Interviewer: The binder covers a patch of lysines and exposed aromatic rings on a DUF488 domain-containing protein from Agricanvirus.

The target sequence: MNVWTLQIARWKLAKERNIAFLDTTVKSAKEYAFLAPTWKMVMEHKQGSLSDTGYTQLYYELLRARYRENRQPFLKLFHDFADQDIAVACFCTPGHFCHRHLLVDILRAIAVSEHIPFCYKGELTLGEHVT

The starting minibinder, 94 residues long: MTEEELEDDEENFNFVKNRLEGMLDDYDKLFDKAKNEEELEEAYYQVKEFIEDLKNLAEELELSEDAKKRLYKMFAKVIDRFSKKYKKVLKRFQ

Backbone model:
């Protein structure tokens, strides 16, 4: 599976390149809500009471627990997008701390455990289509 | 605005509009699931934060002033809807 990271405002880049747009935000994710952080951790981080390191630990443990409870949504994701690149999207501007980069690490670890090919392609930006 | 810029603006407007409309039932269910006043207040706060994120998205997309005006009218209606829902659900706890 090939994965990109994407800022939601750049959604047209995914559309133009036939890359599947996956909303993984707590506020608006639907099908991929099982990949989203919790509302509590997002708010605590925004308010400054949860550090980047603390957020990272909580998010990894959250996703590991969800995978242990039910791995099928993760396996379905890898199956459905075996032949199409995906972009995992959130609101944060490129270069800022965001769960989308942590999600790539988790998906890579799960893909290794499941013996599924995995490639992180990078942040999807306008730089790939120089005019 | 050129024809291409108008089409681009309309696509971006629909992207924000569809994200808003797609979540209304989910937030409705979140209010219905609230077990106490604190959970209900948290659910309402989540709706307001979602609307704020969509406002920021509209700015990042550089929507036309007309498109933003149309969206902000929709945002106000959604806030009013969930303000009324809040009052309705709050009665369960009184």
């Amino acid at each position: 599976m090939n994965v990109w990271t994407l800022q939601i405002a750049r959604w047209k880049l995914a559309k133009e390149r036939n890359i599947a747009f996956l909303d993984t935000t707590v506020k608006s994710a639907k099908e991929y809500a099982f990949l989203a952080p919790t509302w509590k951790m997002v708010m605590e981080h925004k308010q400054g009471s949860l550090s980047d390191t603390g957020y990272t630990q909580l998010y990894y443990e959250l996703l590991r627990a969800r995978y242990r409870e039910n791995r099928q949504p993760f396996l379905k994701l890898f199956h459905d997008f075996a032949d199409q690149d995906i972009a995992v999207a959130c609101f944060c501007t490129p270069g800022h701390f965001c769960h989308r980069h942590l999600l790539v690490d988790i998906l890579r670890a799960i893909a290794v455990s499941e013996h599924i090919p995995f490639c992180y392609k990078g942040e999807l930006t306008l730089g790939e289509h120089v005019t | 605005m050129t024809e291409e810029e108008l089409e681009d603006d309309e696509e971006n407007f629909n992207f924000v509009k569809n994200r808003l409309e797609g979540m209304l039932d989910d937030y409705d269910k979140l209010f219905d699931k609230a077990k106490n006043e604190e959970e209900l207040e948290e659910a309402y706060y989540q709706v307001k934060e979602f609307i704020e994120d969509l406002k920021n998205l509209a700015e990042e997309l550089e929507l036309s002033e007309d498109a933003k005006k149309r969206l902000y009218k929709m945002f106000a209606k959604v806030i009013d809807r969930f303000s009324k829902k809040y009052k309705k659900v709050l009665k369960r706890f009184q």

How do they meet?

Designer: Binder helix 1 runs past the target's W11, K12, F21 and D23, while helix 2 covers its K27, W39, K46 and F91. All structures and binding changes here are computed, not measured. Edited residues are the binder's, and their partners are the target's.

Interviewer: R19 touches I8, salt-bridges D23 and hydrogen-bonds to S28; L57 touches I8, A9 and F91. How do R19I and L57V affect predicted binding?

Designer: Positively, and this becomes the working design. I19 only grazes I8 and S28, while V57 keeps A9 and F91. Valine may fit better, but the edits aren't separated.

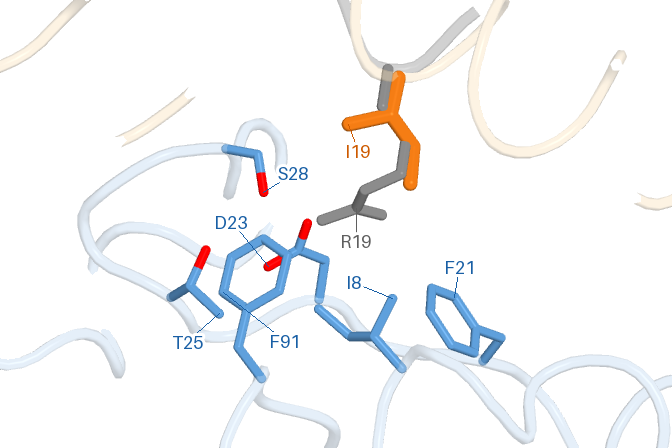
R19I near the target's I8, D23 and S28, with the old side chain gray, the new one orange and target residues blue. Here and below, any dashes link polar atoms that lie close in one sampled model; a bond that most other predictions lack is treated as absent in the text.

Interviewer: F15 rests against I8, W11 and F21, and I19 grazes I8 and S28. Say whether F15Y with I19V raises predicted binding.

Designer: It doesn't; it lowers it sharply. Y15 loses F21, and V19 only brushes S28. A hydroxyl may suit this hydrophobic spot poorly.

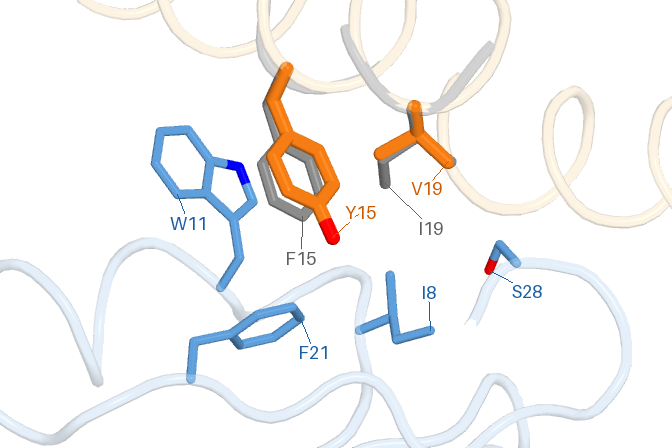
F15Y and I19V with the target's I8, W11, F21 and S28.

Interviewer: F50 lies against K27 and S28; E60 hydrogen-bonds to Q7 and touches A9. Evaluate F50I with E60A: better predicted binder, worse, or equivalent?

Designer: Worse. I50 trades S28 for W39, and A60 loses the hydrogen bond. The binder's M23 and Y27 also lose contacts, so the ring may help seat that loop.

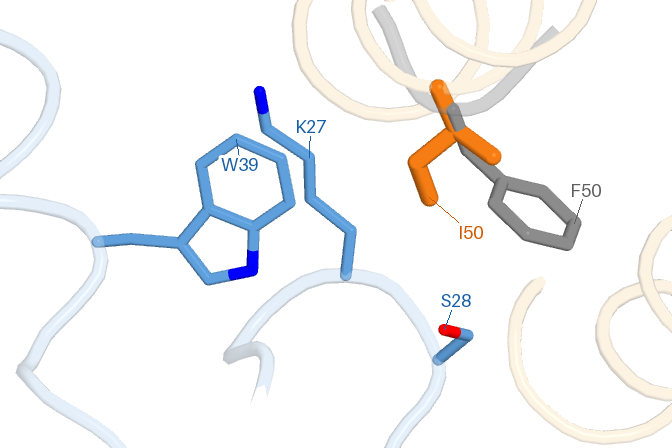
F50I with the target's K27, S28 and W39.

Interviewer: E49 touches W39 and pairs with K46, and L61 touches A9. What do E49M and L61F do to modelled binding?

Designer: They weaken it. M49 touches K27, W39, M43 and K46, and F61 adds W11, but the extra packing may not repay the lost salt bridge.

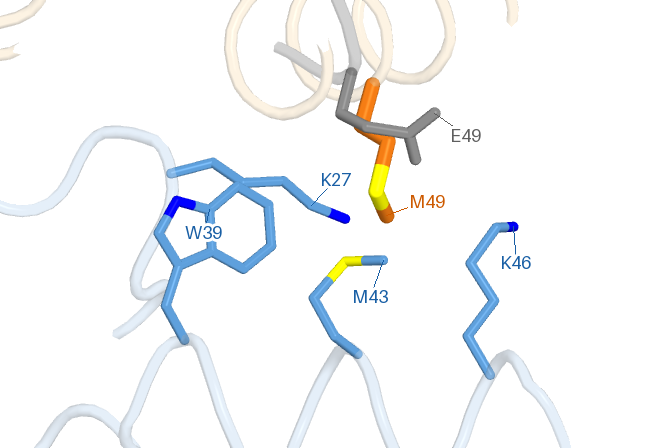
E49M with the target's K27, W39, M43 and K46.

Interviewer: Take F15, against I8, W11 and F21, and E60, bonded to Q7. Do F15Y and E60K raise predicted binding?

Designer: No, it falls steeply. Y15 bonds to the I8 backbone but loses F21, and K60 swaps Q7 for T93. The new hydrogen bonds apparently don't compensate.

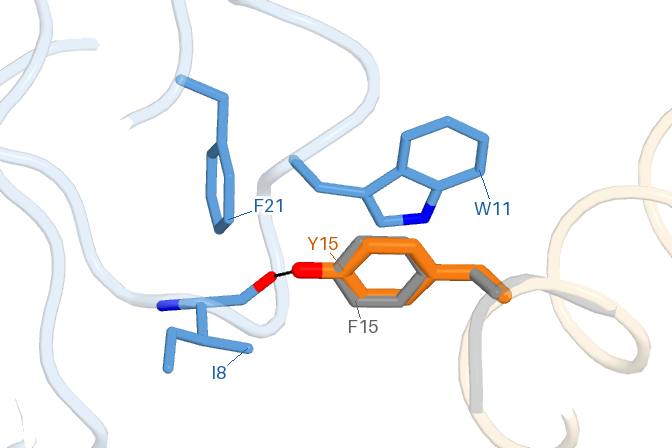
F15Y with the target's I8, W11 and F21.

Interviewer: E11 touches W11 and salt-bridges K12 and K15; D53 pairs with K27 and touches F91. With E11M and D53M, is the predicted binder better, worse or equivalent?

Designer: Far worse. The model can't place it reliably, so new contacts are unknown. Removing acids that face lysines is a plausible cause.

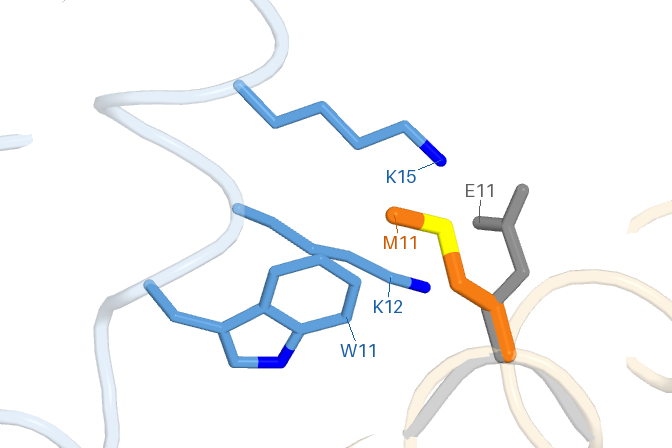
E11M, laid onto the earlier design's pose, with the target's W11, K12 and K15.

Interviewer: I19 grazes I8 and S28, and M23 lies against S28 and K30. How is predicted binding affected by I19V and M23Q?

Designer: Negatively. V19 only brushes S28, and Q23 bonds to the K27 backbone but leaves K30. Lost packing may outweigh that bond.

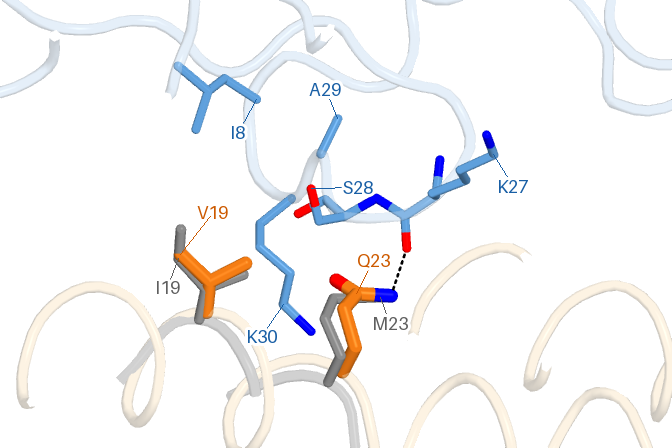
M23Q and I19V with the target's I8, K27, S28 and K30.

Interviewer: E11 pairs with K12 and K15, and F50 meets K27 and S28. Say whether E11A with F50Y raises computed binding.

Designer: It doesn't; it lowers it greatly, and the pose is uncertain. Both variants lacking E11 behave this way, suggesting an anchor, though each carries another edit.

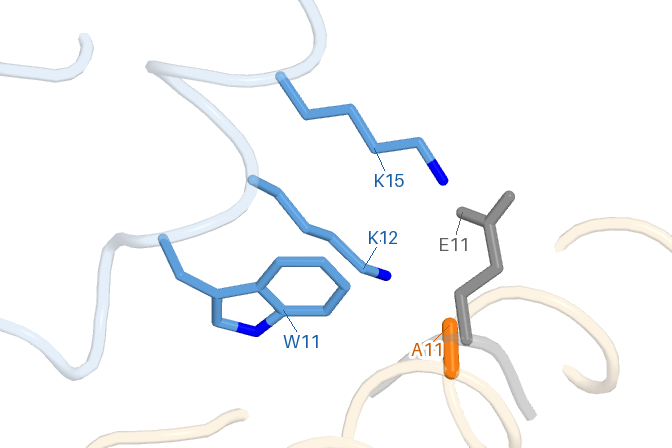
E11A with the target's W11, K12 and K15.

Interviewer: From the same I19, skimming I8 and S28, and M23, against S28 and K30, evaluate I19K with M23S.

Designer: A better predicted binder, and the new working design. K19 restores a salt bridge to D23 and touches S28, while S23 barely reaches the neighboring loop. The charge pair may help, as may the smaller side chain.

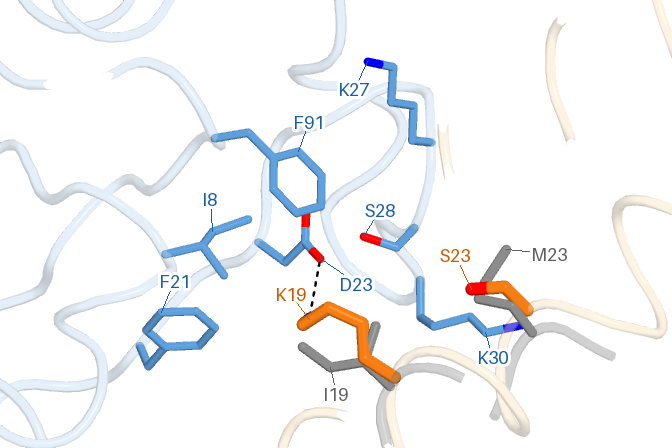
I19K and M23S with the target's D23, K27, S28 and K30.

Interviewer: N12 hydrogen-bonds to W11, and S23 skims K27, S28 and K30. How do N12V and S23Y affect modelled binding?

Designer: Very negatively. V12 cannot make that bond. Y23 bonds to the S28 backbone and touches A29 and K30, but the binder's F50 loses K27, possibly through crowding.

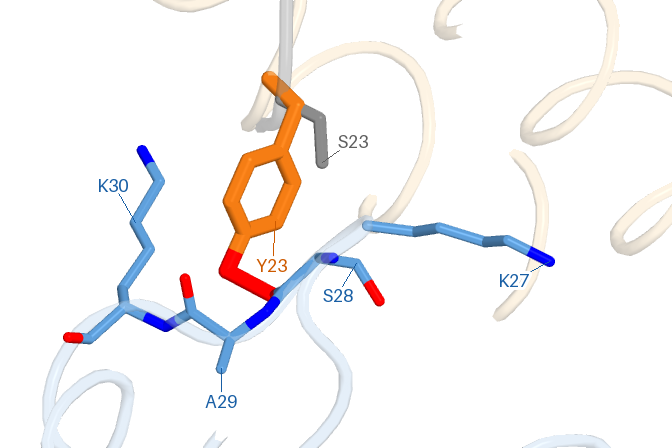
S23Y with the target's K27, S28, A29 and K30.

Interviewer: K19 pairs with D23 and touches S28, and S23 skims that loop. Do K19R and S23Q raise predicted binding?

Designer: No, they cut it sharply. R19 keeps the salt bridge, bonds to S28 and reaches F21, and Q23 touches S28. These contacts don't explain the drop.

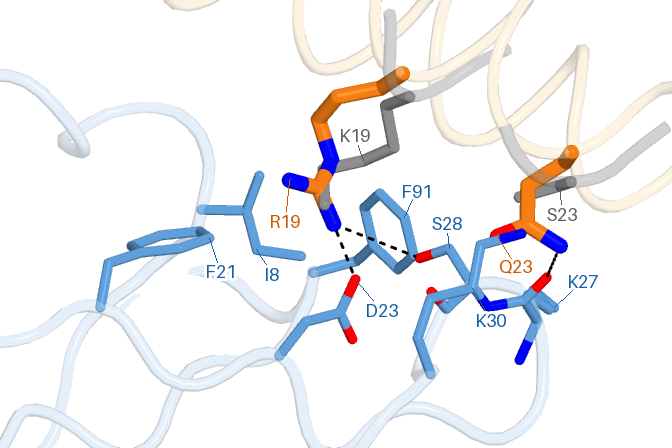
K19R and S23Q with the target's F21, D23 and S28.

Interviewer: D8 holds K12 by a salt bridge and a backbone hydrogen bond, and Y27 bonds to the K27 backbone. Evaluate D8G with Y27W.

Designer: A much worse predicted binder. G8 keeps only the backbone bond, and W27 finds no stable partner. Either loss could matter, and glycine may also loosen the helix.

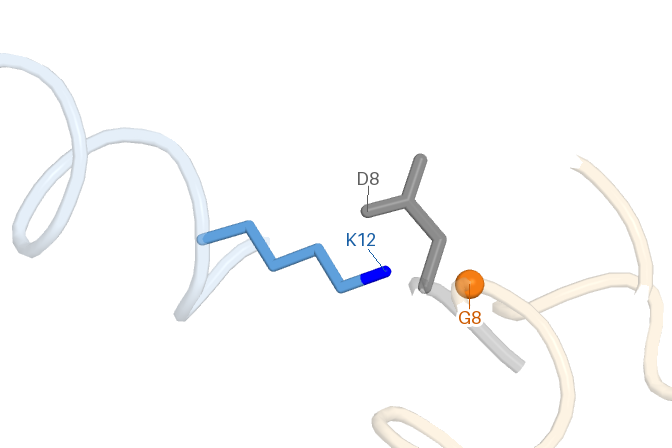
D8G with the target's K12.

Interviewer: Y45 touches M43, and E49 pairs with K46. How is predicted binding affected by Y45E and E49D?

Designer: Positively, so this is now the working design. E45 only grazes W39, but D49 touches it and bridges both K27 and K46. The binder's E42 and Q46 gain backbone-involving hydrogen bonds with W39 and V26. Added negative charge and closer seating probably suit these lysines.

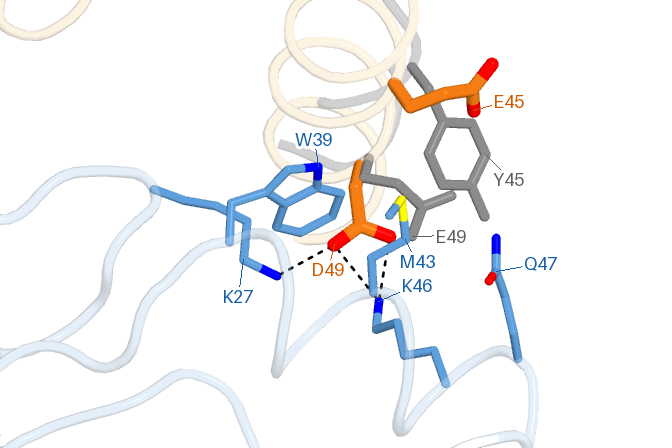
E49D and Y45E with the target's K27, W39, M43 and K46.

Interviewer: V57 sits against A9 and F91, and L61 brushes A9 and W11. Say whether V57A with L61F raises expected binding.

Designer: It doesn't; it lowers it greatly. F61 meets A9 and W11 more fully, but A57 loses F91. Alanine may be too small, or phenylalanine too bulky.

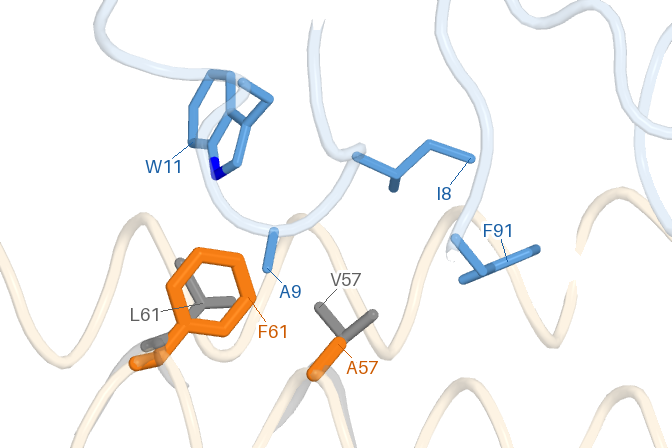
V57A and L61F with the target's A9, W11 and F91.

Interviewer: F15 meets I8, W11 and F21, and E45 grazes W39. Evaluate F15Y with E45R.

Designer: A far worse predicted binder. R45 touches M43 but brings positive charge near lysines, and the newly gained bonds from the binder's E42 and Q46 disappear. Y15 keeps its partners, so losing F21 can't explain every F15Y result.

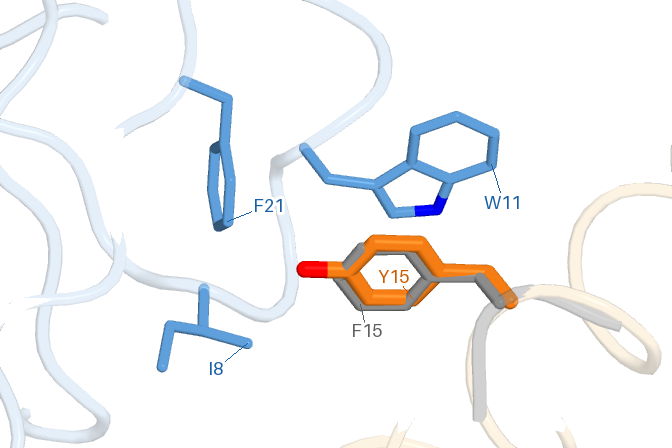
F15Y with the target's I8, W11 and F21.

Interviewer: K19 meets D23 and S28, and V57 meets A9 and F91. What do K19R and V57L do to predicted binding?

Designer: They weaken it greatly. R19 keeps D23 and trades S28 for F21. L57 trades F91 for I8, and the binder's F50 loses F91 too. The larger side chains may shift the helices.

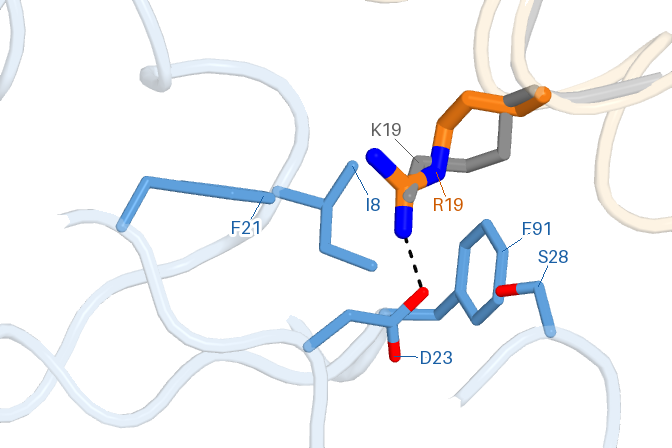
K19R with the target's F21, D23 and S28.

Interviewer: Q46 bonds to the V26 backbone and touches W39, and E60 touches A9. Do Q46V and E60L raise modelled binding?

Designer: No, they lower it. V46 keeps W39 and L60 keeps A9, but valine's side chain cannot hydrogen-bond, which may account for the loss.

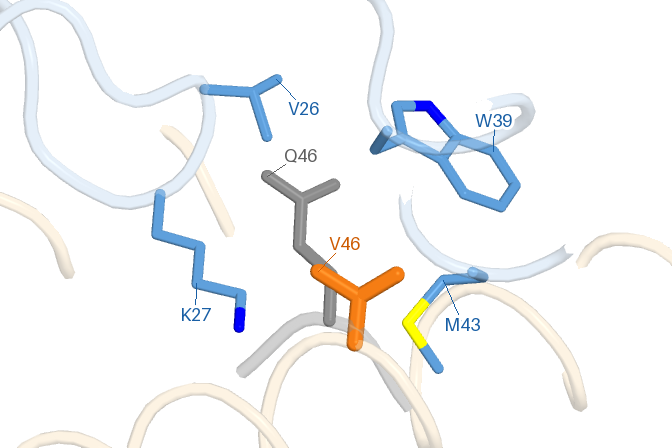
Q46V with the target's V26, K27, W39 and M43.

Interviewer: Which design is best overall?

Designer: The one carrying R19K, M23S, Y45E, E49D and L57V. It is predicted to bind far better than the start, with a confidently modelled interface.

Its sequence: MTEEELEDDEENFNFVKNKLEGSLDDYDKLFDKAKNEEELEEAYEQVKDFIEDLKNVAEELELSEDAKKRLYKMFAKVIDRFSKKYKKVLKRFQ

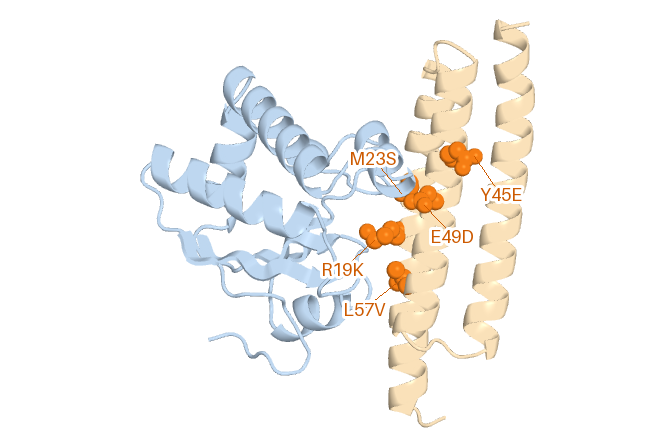
The final complex, with the target pale blue, the binder pale orange and side chains that differ from the start as orange spheres.

Interviewer: What does this target want from a binder?

Designer: The edits all came in pairs, so single positions are inferences. The predictions favor acids facing its lysines: binder D8 and E11 at K12, with E11 also at K15, and D49 and D53 at K27, with D49 also at K46. Binder K19 complements its D23.

Hydrophobic contact comes from binder F15 against I8, W11 and F21, and from F50 and the compact V57 around F91. Binder N12, Y27 and Q46 supply hydrogen bonds, while small S23 and acidic E45 appear to suit the edges.

The predictions argue against removing those acids or hydrogen bonds, and against binder tyrosine at 15, arginine at 19 or 45, bulk at 23 or 61, and alanine or leucine at 57.